# Mutations in a nanobody designed against a xylose isomerase-like TIM barrel protein

The starting design was a 118-residue nanobody (VHH) directed at a xylose isomerase-like TIM barrel domain-containing protein from a Verrucomicrobiota bacterium. The target sequence may represent a single domain. All structures and outcomes described here were computed, and none came from experiment.

Target sequence: MLDEIAAPHVGYWHDMGHIQIKENLGFLDHAEWLRTIAHRTIGCHMQDVNWPGQDHQPPFLGDMKLEPLTRLLPENCQIVWELSPRLSSEEVIQSRGIWKERFGE

Starting design: QVQLVEYGGGSVQAGGYLRLSCVASGSSISNYMLGWYRQAPGKERELVASIDSLGIALYADSVKGRFTISRDNAKNTVYLQMNSLKPEDTAVYYCAALNERDLTLAYWGQGTQVTVSS

Residues are numbered sequentially along each chain, without an antibody numbering scheme. In the starting model, the nanobody sat over a target loop spanning G26 to D29 and the helices on either side. Target F27 was surrounded by binder M33, Y37, A96 and L98, while binder Y37 and S50 formed hydrogen bonds to the backbone of target G26 and F27, respectively.

On one side of this loop, CDR3 lay against target H18, I21, K22 and L25. On the other, CDR2 covered target W33 and T36. Salt bridges joined binder E100 to target K22 and binder K64 to target E32, although binder D61 also placed a like charge near E32. Each candidate was made from the working design, the best one up to that point, and compared with it.

## 1. Position 58

Mutation of L to Y at position 58, in CDR2, left predicted affinity about the same. L58 had rested on target W33 and T36. The larger tyrosine kept W33, gave up T36 and reached target L28, D29 and E32. Binder M33 also gained target W33 and binder I56 gained target Y12, but binder L103 lost target K22. These gains and losses may have offset each other, and the starting design remained the working design.

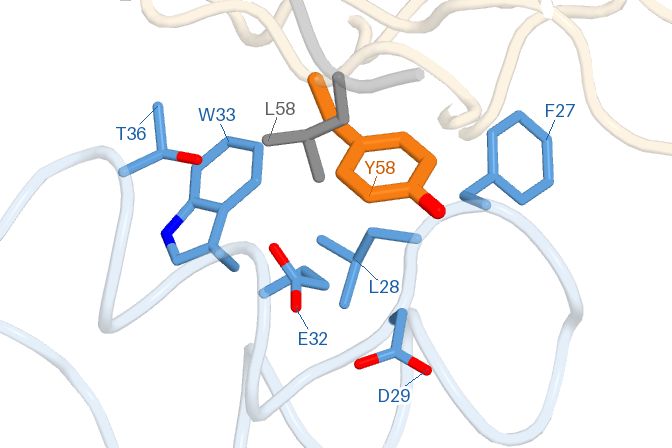
L to Y at binder position 58, with the old side chain in gray, the new one in orange and target residues, including L28, D29, E32 and W33, in blue. Throughout, dashed lines are the polar contacts of just the one model drawn; a bond that most other predictions lack is treated as absent in the text.

## 2. Positions 54 and 97

This candidate combined L to V at position 54, in CDR2, with A to R at position 97, in CDR3, and ranked worse. Binder L54 had touched target L2, and binder A97 had only grazed target F27. No reliable pose was obtained for the candidate. A long, charged arginine may have been hard to accommodate near the F27 ring, but its effect could not be separated from that of the valine. Neither mutation was kept.

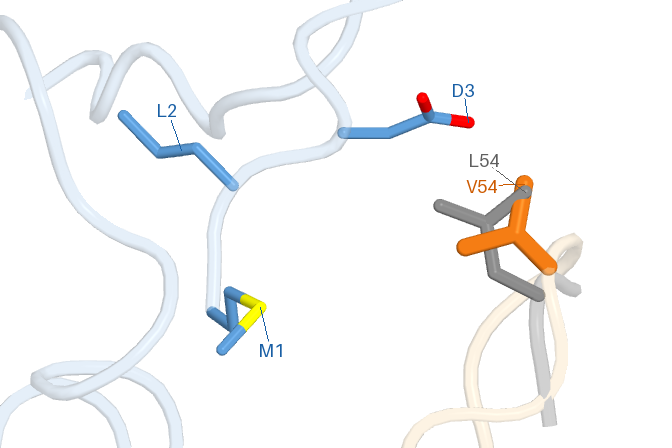
L to V at binder position 54, shown with target M1, L2 and D3.

## 3. Position 98

With L to M at position 98, in CDR3, predicted affinity fell sharply. L98 had lain against target L25 and F27, a nonpolar patch well suited to leucine. Methionine is also hydrophobic, but it is unbranched and more flexible. The complex could not be modelled with confidence, which suggested that hydrophobicity alone was insufficient here. The mutation was discarded.

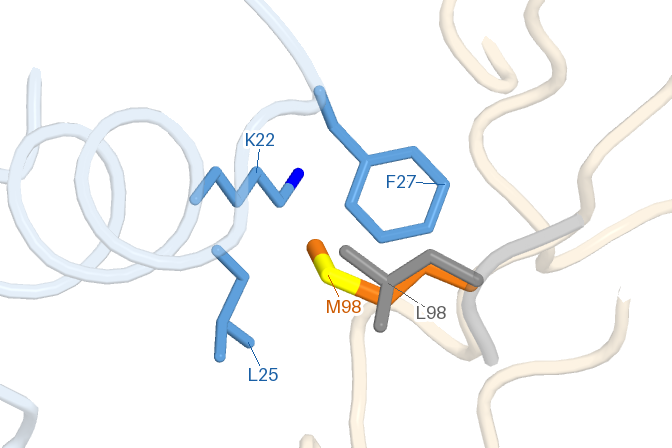
L to M at binder position 98, shown with target K22, L25 and F27.

## 4. Position 98

The mutation of L to V at position 98 ranked far worse. Valine is branched and nonpolar like leucine but is one carbon shorter, so it may have been unable to span target L25 and F27. This remained an inference, since the candidate had no dependable pose. L98 was retained.

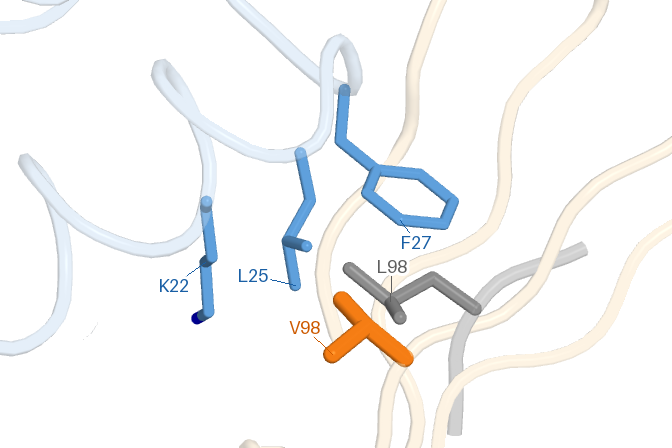
L to V at binder position 98, shown with target K22, L25 and F27.

## 5. Positions 54 and 105

Together, L to Q at position 54, in CDR2, and L to Y at position 105, in CDR3, raised predicted affinity. Binder Q54 made no persistent target contact, so the packing of L54 against target L2 was lost. Position 105 had no stable contact as either leucine or tyrosine.

The contacts therefore did not explain the gain. Replacing exposed leucines with more polar residues may have helped, but neither mutation could be credited alone. Both were carried forward in the new working design.

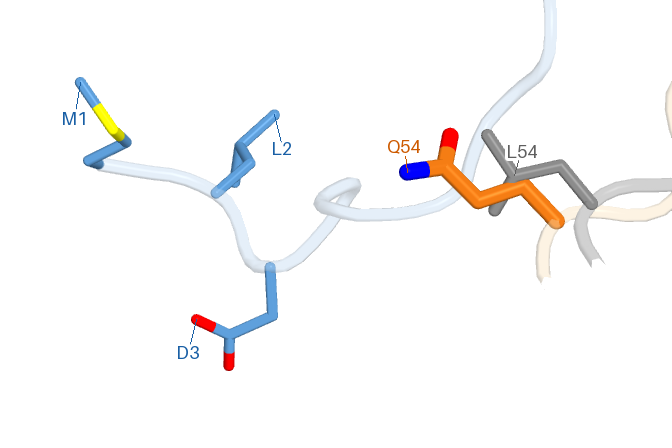
L to Q at binder position 54, shown with target M1, L2 and D3.

## 6. Position 98

Predicted affinity was much lower after mutation of L to S at position 98, and no trustworthy pose emerged. A small, polar serine offers little surface to target L25 and F27. Taken with the methionine and valine results, this suggested that the patch required leucine's particular length and branching as well as its nonpolar character. The working design was unchanged.

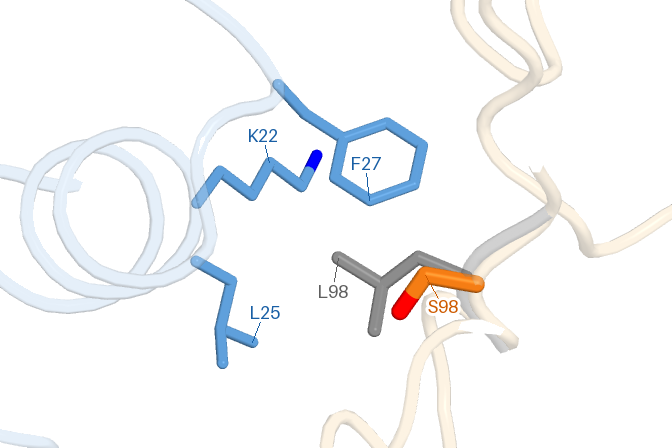
L to S at binder position 98, laid onto the earlier design's pose, with target K22, L25 and F27.

## 7. Position 50

The mutation of S to Y at position 50, in CDR2, had a strongly negative predicted effect. Binder S50 had formed a hydrogen bond to the backbone of target F27. Tyrosine also carries a hydroxyl, but at the end of a large ring that probably could not fit so close to the target loop. The candidate's placement was uncertain, and it was set aside.

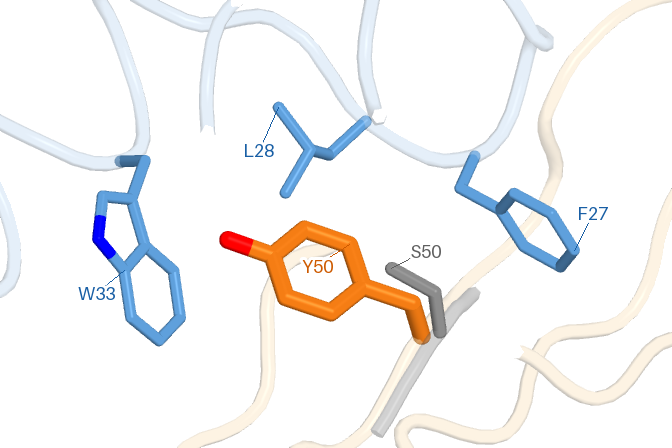
S to Y at binder position 50, shown with target F27, L28 and W33.

## 8. Positions 56 and 96

Pairing I to V at position 56, in CDR2, with A to G at position 96, in CDR3, lowered predicted affinity. Binder V56 still lay on target W33, but G96 made only marginal contact with target F27, where the alanine had packed. Binder Y37 and W108 gained contact with F27, while binder M33 lost target K22 and binder L58 lost target L28.

Each mutation removed a carbon from a nonpolar contact and may have loosened the fit, although their separate contributions were unknown. Neither was carried forward.

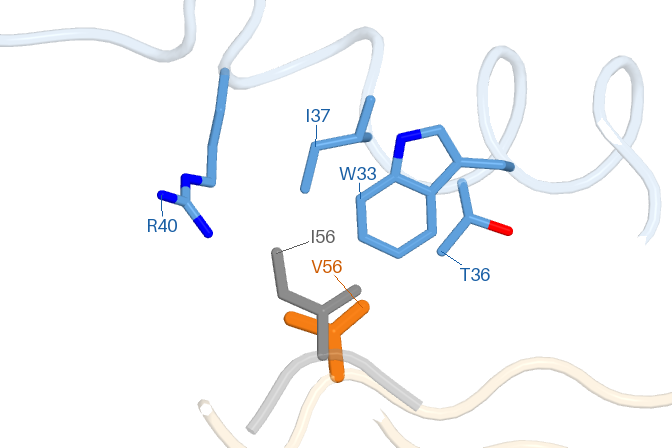
I to V at binder position 56, shown with target W33, T36, I37 and R40.

## 9. Position 50

A candidate carrying S to N at position 50 ranked far worse and could not be placed reliably on the target. Asparagine can form hydrogen bonds, but its amide is bulkier than serine's hydroxyl and extends farther. It may have been unable to reproduce the bond to the target F27 backbone. S50 was kept.

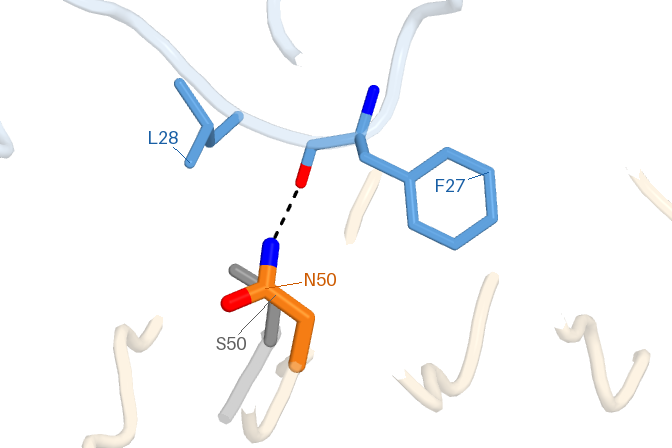
S to N at binder position 50, shown with target F27 and L28.

## 10. Positions 50 and 104

When S to P at position 50 was combined with T to G at position 104, in CDR3, predicted affinity dropped steeply. Proline cannot donate a hydrogen bond to the target F27 backbone, and it restricts the binder's own backbone. Binder T104 had made no lasting target contact, but glycine there could have made CDR3 more flexible. The pose was unresolved and neither mutation could be blamed alone, so both were dropped.

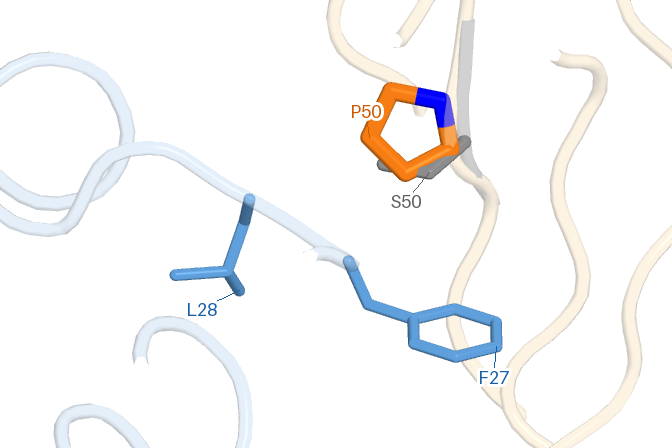
S to P at binder position 50, laid onto the earlier design's pose, with target F27 and L28.

## 11. Position 50

Mutation of S to G at position 50 gave much lower predicted affinity. No well-defined complex was obtained. Glycine adds no bulk, so crowding could not account for every result at this position. The serine hydroxyl and its bond to the target F27 backbone probably contributed directly, and the working design retained S50.

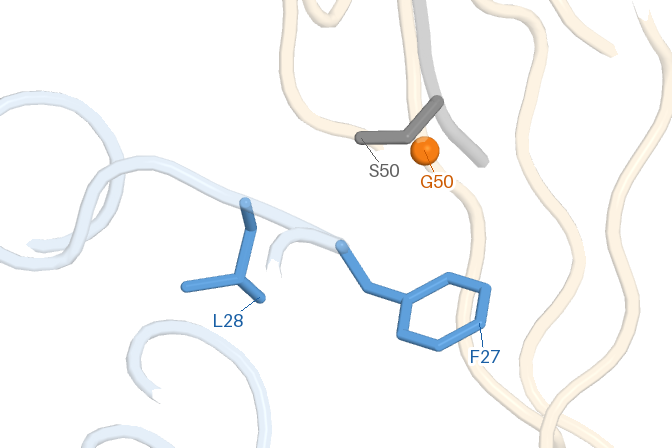
S to G at binder position 50, shown with target F27 and L28.

## 12. Position 58

The mutation of L to Y at position 58, now made alongside binder Q54 and Y105, ranked better. L58 had contacted target L28, W33 and T36, whereas Y58 covered L28, D29, E32 and W33. A ring with a polar tip plausibly suited this mixture of nonpolar and acidic residues. Binder M33, S50 and I56 also gained packing against target W33, F27 and Y12, respectively.

Unlike in candidate 1, no contact was lost elsewhere, which may explain why the same mutation fared differently in this background. This candidate became the working design.

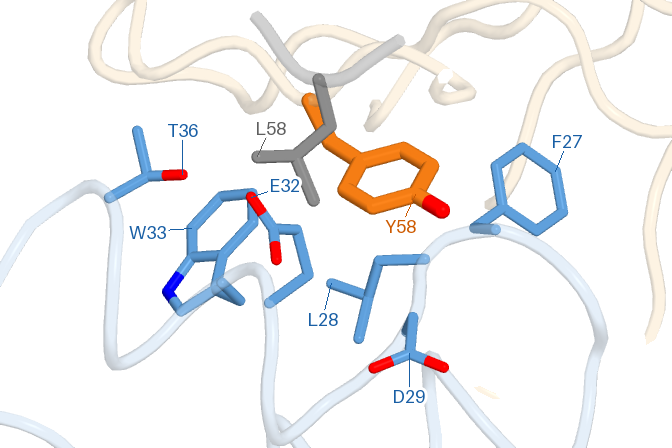
L to Y at binder position 58, shown with target F27, L28, D29, E32, W33 and T36.

## 13. Position 34

Predicted affinity rose with L to I at position 34, in CDR1. Both side chains made only slight contact with target F27. Binder S50 lost its packing against F27 but kept its hydrogen bond. These contacts did not account for the improvement. Position 34 usually points into the nanobody core, so isoleucine may have acted indirectly by adjusting the support for nearby interface residues. The mutation was adopted into the working design.

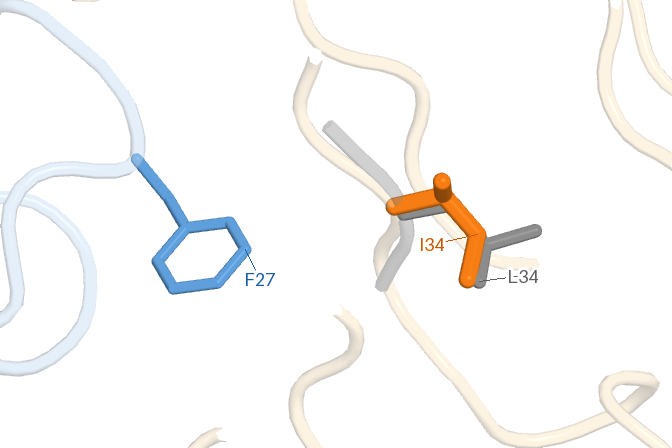
L to I at binder position 34, shown with target F27.

## 14. Position 33

For M to Q at position 33, in CDR1, the predicted effect was strongly negative. Binder M33 had bridged target K22, F27 and W33. Glutamine still touched K22 and F27 and added a hydrogen bond to K22, but it no longer reached W33. Binder D52 and Y58 also lost W33, and binder I56 lost target Y12.

The new hydrogen bond apparently could not compensate for weaker packing around the tryptophan, which a nonpolar methionine suited better. The mutation was not kept.

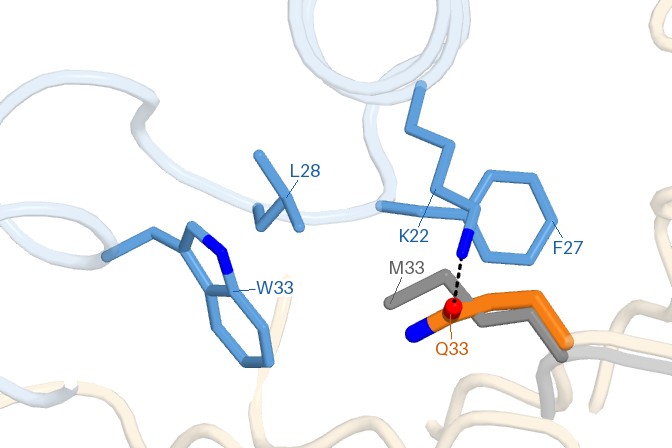
M to Q at binder position 33, shown with target K22, F27, L28 and W33.

## 15. Position 103

The candidate with L to I at position 103, in CDR3, ranked far worse. L103 had rested on target H18 and K22, while isoleucine touched H18 and I21 instead. Branching closer to the backbone may have drawn the side chain away from the aliphatic part of K22, although this modest shift did not fully explain so large an effect. L103 was retained.

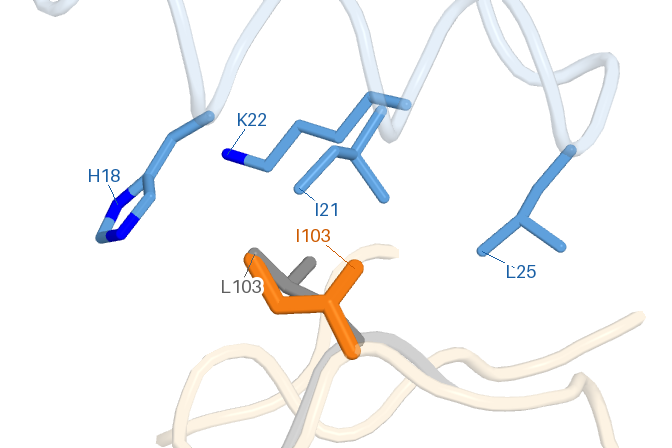
L to I at binder position 103, shown with target H18, I21, K22 and L25.

## 16. Position 50

After mutation of S to T at position 50, predicted affinity fell markedly, and the model gave no reliable binding pose. Threonine keeps the hydroxyl but adds a methyl group, which may have crowded the target loop or turned the hydroxyl away from the F27 backbone. The variants at this position were consistent with a need for both a well-placed hydroxyl and minimal bulk. The working design was unchanged.

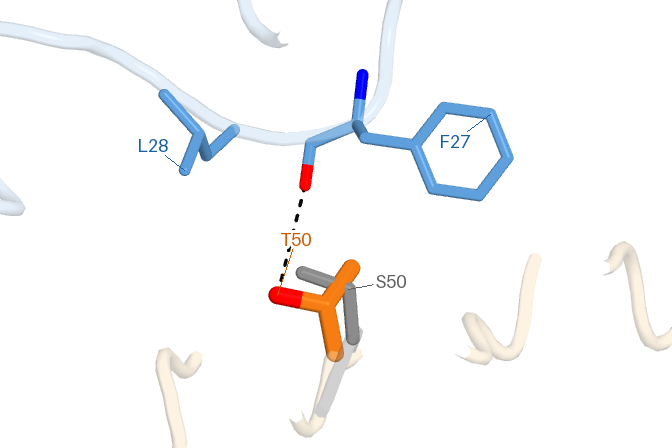
S to T at binder position 50, shown with target F27 and L28.

## The final design and what the target favors

Candidate 13 was the best design overall, with a confidently modelled interface and much higher predicted affinity than the starting design. It carried L to I at position 34, L to Q at position 54, L to Y at position 58 and L to Y at position 105.

Final design: QVQLVEYGGGSVQAGGYLRLSCVASGSSISNYMIGWYRQAPGKERELVASIDSQGIAYYADSVKGRFTISRDNAKNTVYLQMNSLKPEDTAVYYCAALNERDLTYAYWGQGTQVTVSS

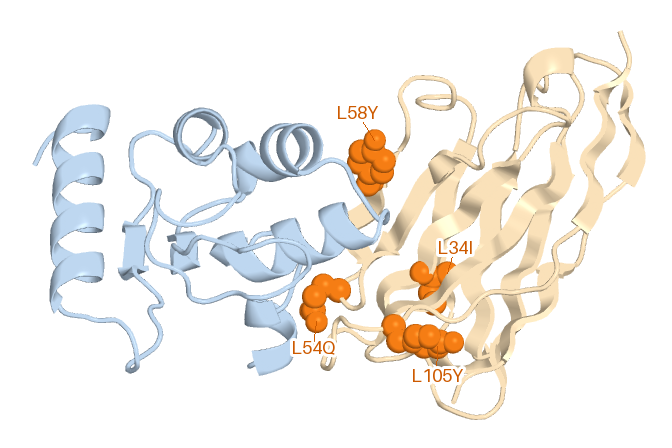
The whole final complex, with the target in pale blue, the binder in pale orange and the side chains that differ from the start as orange spheres.

The predictions favored a close nonpolar enclosure of target F27, provided by binder M33, L47, A96, L98 and A106, with hydrogen bonds from binder Y37 and S50 to the loop backbone. Serine was preferred at binder position 50 and leucine at position 98 over every alternative tried. On the CDR3 side, they favored leucine at position 103 against target H18 and K22. Around target W33, they favored methionine at position 33 and, once Q54 and Y105 were present, tyrosine at position 58, with binder I56 packing alongside. The salt bridges from binder E100 to target K22 and from binder K64 to target E32 were present in the final model but were not tested by mutation.

Outside the main contacts, the predictions favored isoleucine at binder position 34 and the pairing of Q54 with Y105. They argued against adding bulk or removing the hydroxyl at position 50, trading nonpolar packing for an amide at position 33, and shortening positions 56 and 96 together. At positions 98 and 103, even similar hydrophobic side chains were predicted to be poor substitutes for leucine.